# Changing a minibinder against Albugo AlNc14C3G490

The target was the Albugo protein AlNc14C3G490.

Target sequence: MPTDSELLKVAALMVMRAKAIQNRLLTVQNSIRCESLEIEILEEETLNSENRLREIEIYIVEVQEDMDACHSGMTYQEYSSELRELQAERHGELDLLQQSFLMRKSHEEKKRELEVNEASLQTNLKELHMQCCNLWDWVSQTSQHAITPPLKCL

Starting binder: SVTPARREAYRRALRSVESPGERNAVRREFRRAGSSFSPGDRLRLRELLRQLLREELGRGGSPEQAARSFREFLATASDEELEEFIRS

Predicted structure:
Amino acid sequence: MPTDSELLKVAALMVMRAKAIQNRLLTVQNSIRCESLEIEILEEETLNSENRLREIEIYIVEVQEDMDACHSGMTYQEYSSELRELQAERHGELDLLQQSFLMRKSHEEKKRELEVNEASLQTNLKELHMQCCNLWDWVSQTSQHAITPPLKCL
Amino acid sequence: SVTPARREAYRRALRSVESPGERNAVRREFRRAGSSFSPGDRLRLRELLRQLLREELGRGGSPEQAARSFREFLATASDEELEEFIRS
């Protein structure tokens, strides 16, 4: 039959483990919050780049129309220079879209991994709580001493 | 941000000028109003935000509040302030 000292040592170890699980759970939950914010930011940037691309494509068409209508070599060179700048901007926006898509998928995968970890930690904590309640019930049935449950504050 | 009103304003401005220099100036003005930053600068701003979120979480603060403050800064800061911030 375990002594009160042995029961207190077991209870203290269960409290320490519960605290460790709770601390890990908080860390994982905070990481999920950060991943969600990063995904939201990347979604906003994707919409911004798509809007910029629509504008750039309008300007490209209009510069090309002006080039088709011009009769001066100097005028043609002014429009050709502008078209080159617009095409460079278009290329930059397409690169940013691709980078945003890849980064967003990476954050989504990380978030799913964190959510699995969160669920596992919640299950472990619930199981530990049940084990502590069972220990307390056994102690209360067999002990002649008043013993306060060590995990009652969980 | 291509709205019907913005598109009509652009078309109206373009019709009011005739020279190639003036037409290109109209296009540059509307392009500039649509975005202040290159794609490279936007990538740097995104990295700075990620750094800020990690630091705020390490301090025990609210990453959601930090993200809101960052967005408010981007919305209200002058072009000069934003350029200085990116270079830091």

All structures and binding outcomes were predicted by computation, and none was measured.

## Arginine 31 to tyrosine, arginine 42 to threonine

The binder's Arg31 formed salt bridges with target Glu82, Glu85 and Glu89, and its Arg42 with Glu45 and Glu93. This mutant was predicted to lose much of its affinity. It had no reliable modelled placement, probably because neutral side chains could not replace those charge pairs.

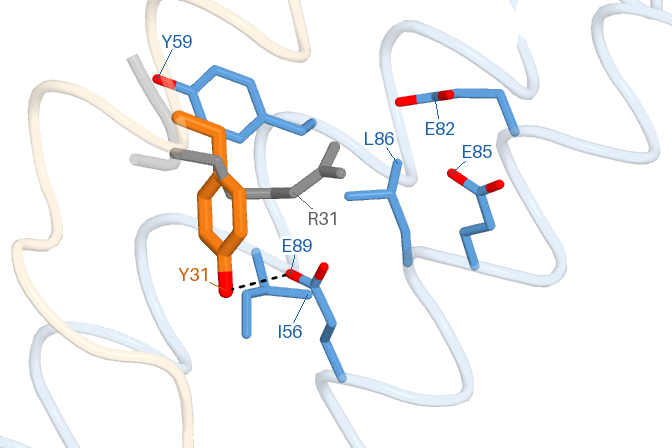
Arginine 31 (gray) to tyrosine (orange), with target Glu82, Glu85 and Glu89 (blue). Dashes in these pictures mark polar contacts in a single prediction; the description keeps to bonds found in a majority of the models.

## Arginine 6 to tyrosine, leucine 14 to asparagine

Binder Arg6 paired with target Glu55, while Leu14 grazed target Glu62. The prediction amounted to a setback. No dependable complex emerged, perhaps reflecting the missing salt bridge or asparagine's poor fit in helices.

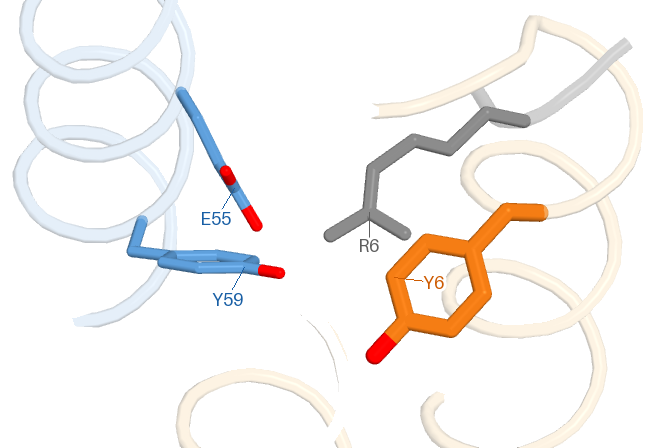
Arginine 6 to tyrosine, with target Glu55 and Tyr59.

## Asparagine 24 to valine, phenylalanine 37 to asparagine, arginine 50 to leucine, proline 63 to leucine

Binder Asn24 touched target Tyr79 and Glu82, Arg50 paired with target Glu38, and Pro63 met target Arg33 and Cys34. Phe37 had no consistent partner. In this mutant, the predicted interaction was weakened. Its placement was uncertain, leaving the cause unresolved.

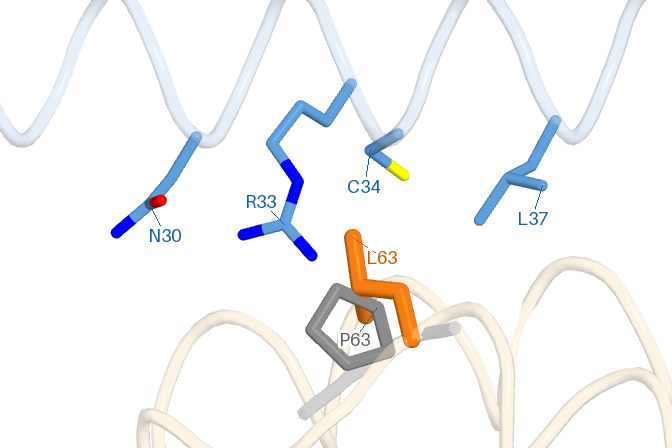
Proline 63 to leucine, with target Arg33 and Cys34.

## Proline 20 to alanine, leucine 43 to tryptophan

Binder Pro20 rested against target Thr75 and Tyr79, and Leu43 against target Leu96 and Gln99. Together the changes made a tighter predicted binder, which became the parent sequence.

Trp43 kept leucine's partners and reached target Met103. Ala20 met target Glu78 and Tyr79, and the binder's Gly21 backbone hydrogen-bonded to Glu78. The larger ring may have buried more surface, though either change could have helped.

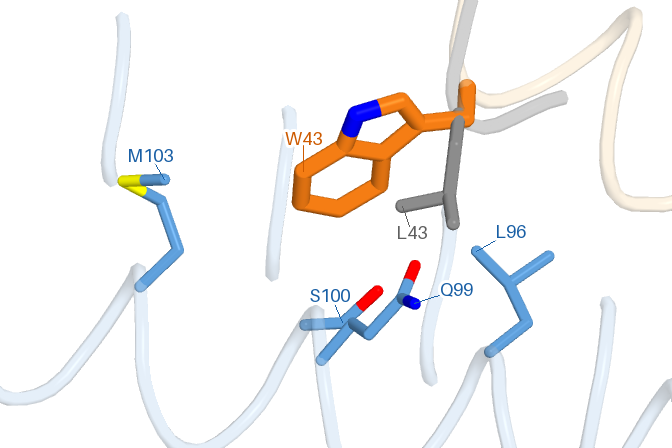
Leucine 43 to tryptophan, with target Leu96, Gln99 and Met103.

## Arginine 11 to glutamine, asparagine 24 to valine, serine 35 to phenylalanine, leucine 57 to alanine

Binder Arg11 lacked a steady partner, Asn24 hydrogen-bonded to the target's Glu78 backbone, Ser35 brushed target Arg52, and Leu57 met target Asn30 and Cys34. The mutant was expected to keep roughly the same affinity and was not carried forward.

Val24 contacted target Tyr79 and Glu82, and Phe35 target Arg52 and Ile56, while Ala57 nearly lost contact. Gains and losses may have cancelled.

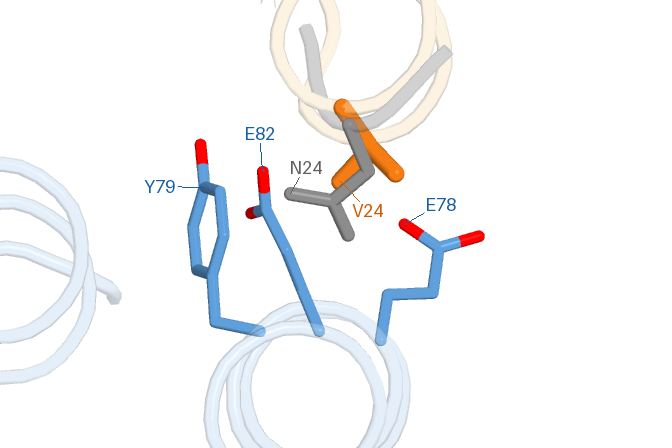
Asparagine 24 to valine, with target Glu78, Tyr79 and Glu82.

## Alanine 20 to leucine, arginine 31 to leucine

Binder Ala20 touched target Glu78 and Tyr79, while Arg31 paired with target Glu82 and Glu89. Overall, this was a large predicted setback. Leu20 met target Glu78 and Glu82, and Leu31 target Glu55, Ile56 and Tyr59. Nonpolar packing apparently could not replace the salt bridges.

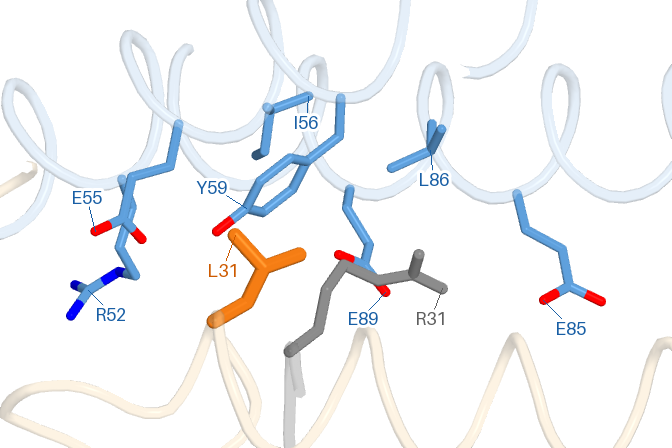
Arginine 31 to leucine, with target Ile56, Tyr59 and Glu89.

## Asparagine 24 to proline, arginine 42 to lysine, arginine 54 to glutamine, glutamate 64 to threonine

Binder Asn24 bonded to the target backbone. Salt bridges joined Arg42 to target Glu45 and Glu93, Arg54 to target Glu38, and Glu64 to target Arg33. Here the modelled interaction was greatly weakened, with no trustworthy arrangement. Proline may have disrupted the second helix, compounding the loss of charge pairs.

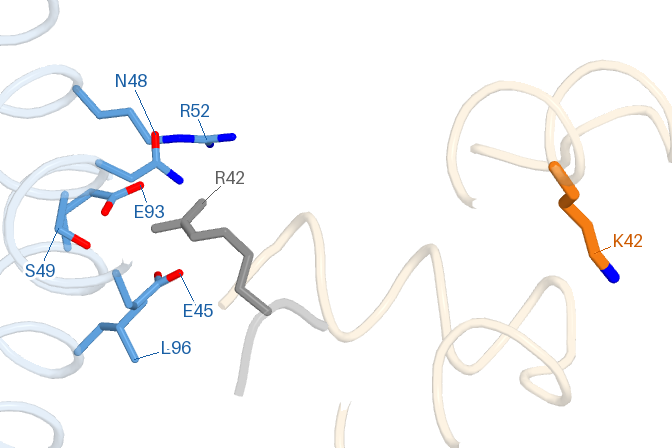
Arginine 42 to lysine, overlaid on the parent sequence's pose, with target Glu45 and Glu93.

## Asparagine 24 to lysine, arginine 50 to glutamine, leucine 53 to methionine, serine 69 to aspartate

Binder Asn24 contacted target Glu78 and Glu82, Arg50 target Glu38, and Leu53 target Leu37. Ser69 had no regular partner. The changes likely tightened binding, according to the prediction, and this mutant became the parent sequence.

Lys24 paired with target Glu85, and Met53 spanned target Leu37 and Ile41. Gln50 still touched Glu38, while Asp69 gained no partner. The new charge pair or wider hydrophobic contact could explain the gain.

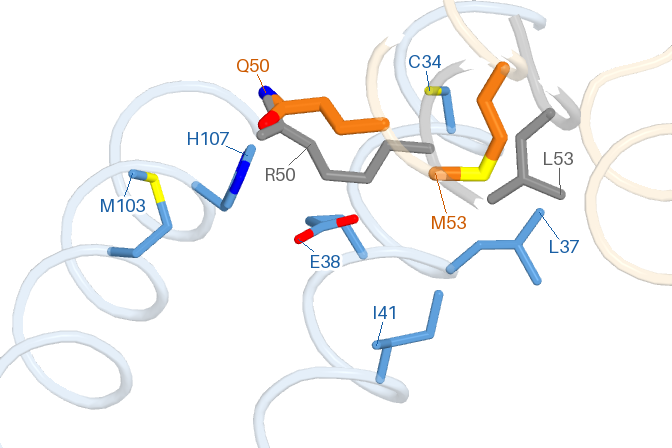
Leucine 53 to methionine and arginine 50 to glutamine, with target Leu37, Glu38 and Ile41.

## Arginine 42 to glutamine, arginine 54 to serine

Binder Arg42 bridged target Glu45 and Glu93 and hydrogen-bonded to target Ser49, while Arg54 paired with target Glu35. Affinity was predicted to fall sharply. The mutant found no convincing position, suggesting that this acidic surface needed positive partners on the third helix.

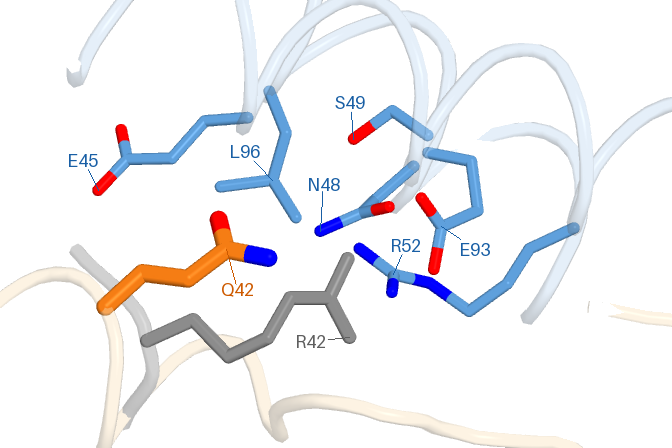
Arginine 42 to glutamine, with target Glu45, Ser49 and Glu93.

## Alanine 20 to serine, leucine 49 to isoleucine

Binder Ala20 lay against target Glu78 and Tyr79, and Leu49 against target Ile41. The computed result was a setback. Ser20 gained a hydrogen bond to Glu78 and Ile49 still met Ile41. Although binder Arg31 lost its packing against target Glu89, the contacts gave no clear explanation.

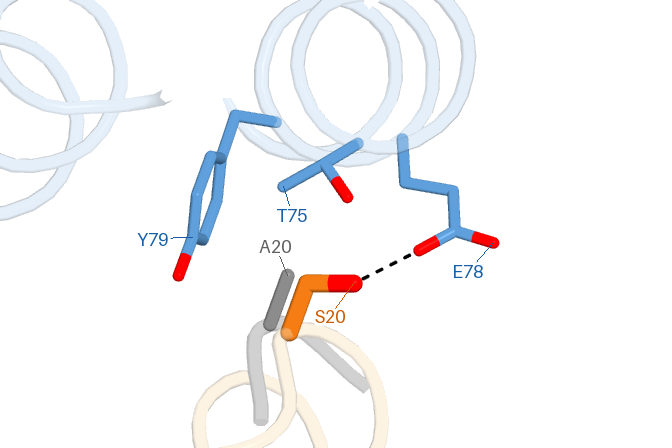
Alanine 20 to serine, with target Glu78 and Tyr79.

## Arginine 46 to valine, glutamate 64 to tyrosine

Binder Arg46 paired with target Glu38 and touched target Leu42, while Glu64 paired with target Arg33. In this mutant, the predicted interaction was severely weakened. The binder shifted, Val46 only skimmed the target, and Tyr64 lay against target Arg33 and Leu37. Lost reach and lost charges plausibly both contributed.

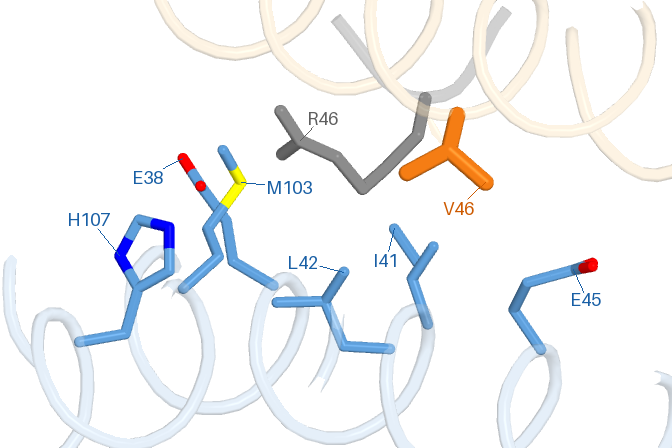
Arginine 46 to valine, with target Glu38 and Leu42.

## Lysine 24 to isoleucine, alanine 67 to isoleucine

Binder Lys24 touched target Glu82 and paired with Glu85, while Ala67, on the fourth helix, made no steady contact. The changes yielded a tighter modelled binder, which became the parent sequence.

Ile24 nestled against target Glu78, Tyr79 and Glu82, and Ile67 reached target Leu37 and Ile41. Added hydrophobic burial probably outweighed the lost salt bridge.

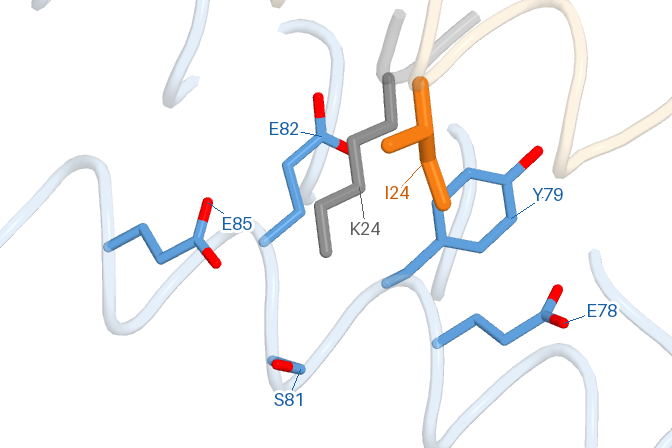
Lysine 24 to isoleucine, with target Glu78, Tyr79 and Glu82.

## Arginine 46 to glutamine, leucine 49 to asparagine

Binder Arg46 touched target Leu42, and Leu49 target Ile41. The mutant was predicted to lose affinity. Gln46 met target Ile41 and Glu45, but Asn49 scarcely reached Ile41, and binder Met53 lost it. Shorter, polar side chains seemingly covered this hydrophobic patch less well.

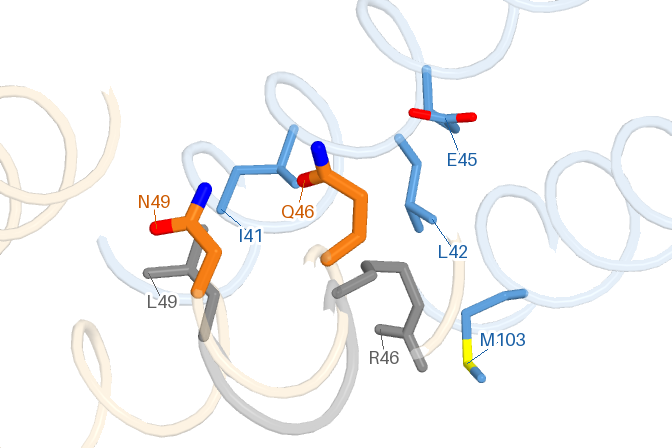
Arginine 46 to glutamine and leucine 49 to asparagine, with target Ile41 and Leu42.

## Arginine 27 to glutamate, phenylalanine 30 to glycine

Binder Arg27 formed salt bridges with target Asp66 and Glu82, while Phe30 grazed target Tyr59. In sum, the prediction was a major setback. No reliable complex formed in the model. Glutamate probably repelled the acidic surface, and glycine may have destabilized the second helix.

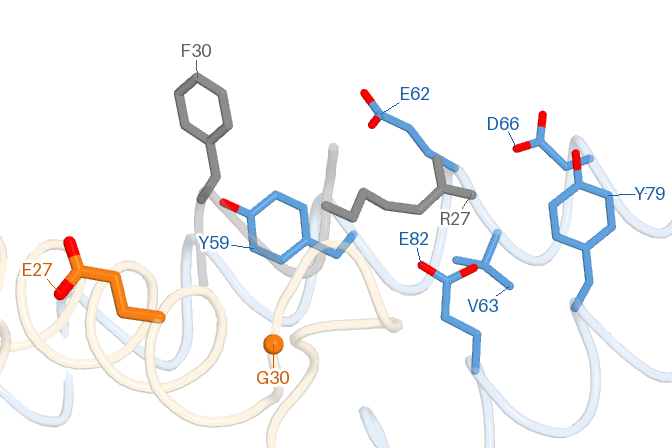
Arginine 27 to glutamate and phenylalanine 30 to glycine, overlaid on the parent sequence's pose, with target Tyr59, Asp66 and Glu82.

## Serine 35 to phenylalanine, tryptophan 43 to alanine

Ser35, in a binder loop, hydrogen-bonded to target Arg52, and Trp43 covered target Leu42, Leu96, Gln99, Ser100 and Met103. These changes were expected to make a looser binder. Phe35 found no lasting partner and Ala43 only brushed target Glu45 and Leu96, consistent with a cost for removing the broad tryptophan ring.

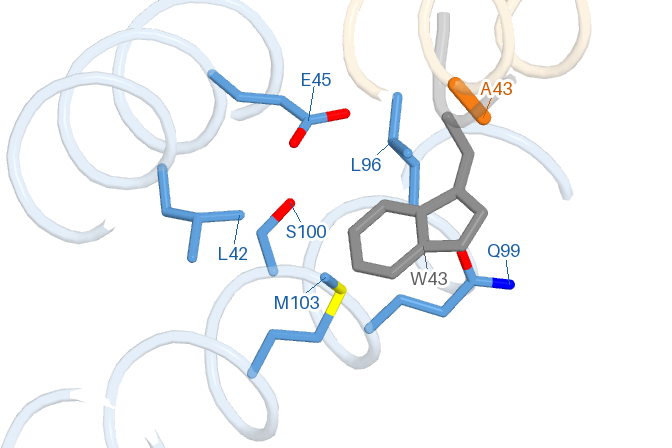
Tryptophan 43 to alanine, with target Leu42, Leu96 and Met103.

## What the predictions favored

The best design came from lysine 24 to isoleucine with alanine 67 to isoleucine, and also carried Ala20, Trp43, Gln50, Met53 and Asp69. Its predicted binding was far better than the starting binder's.

Final binder: SVTPARREAYRRALRSVESAGERIAVRREFRRAGSSFSPGDRWRLRELLQQLMREELGRGGSPEQAIRDFREFLATASDEELEEFIRS

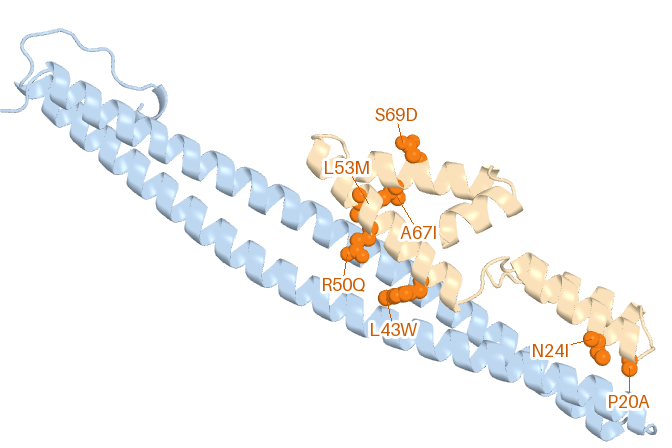
The final complex, with the target pale blue, the binder pale orange and changed side chains as orange spheres.

The predictions favored binder arginines facing the target's acidic residues: Arg27 at Asp66 and Glu82, Arg31 at Glu85 and Glu89, and Arg42 at Glu45 and Glu93. They also favored substantial hydrophobic side chains: Trp43 over target Leu96 and Met103, Ile24 against target Tyr79, and Leu49, Met53 and Ile67 around target Leu37 and Ile41.

They disfavored neutralizing or reversing those arginines, shortening binder positions 43 and 46, making position 49 polar, and placing proline or glycine within the second helix. Because every mutant combined changes, each single-position preference remained an inference.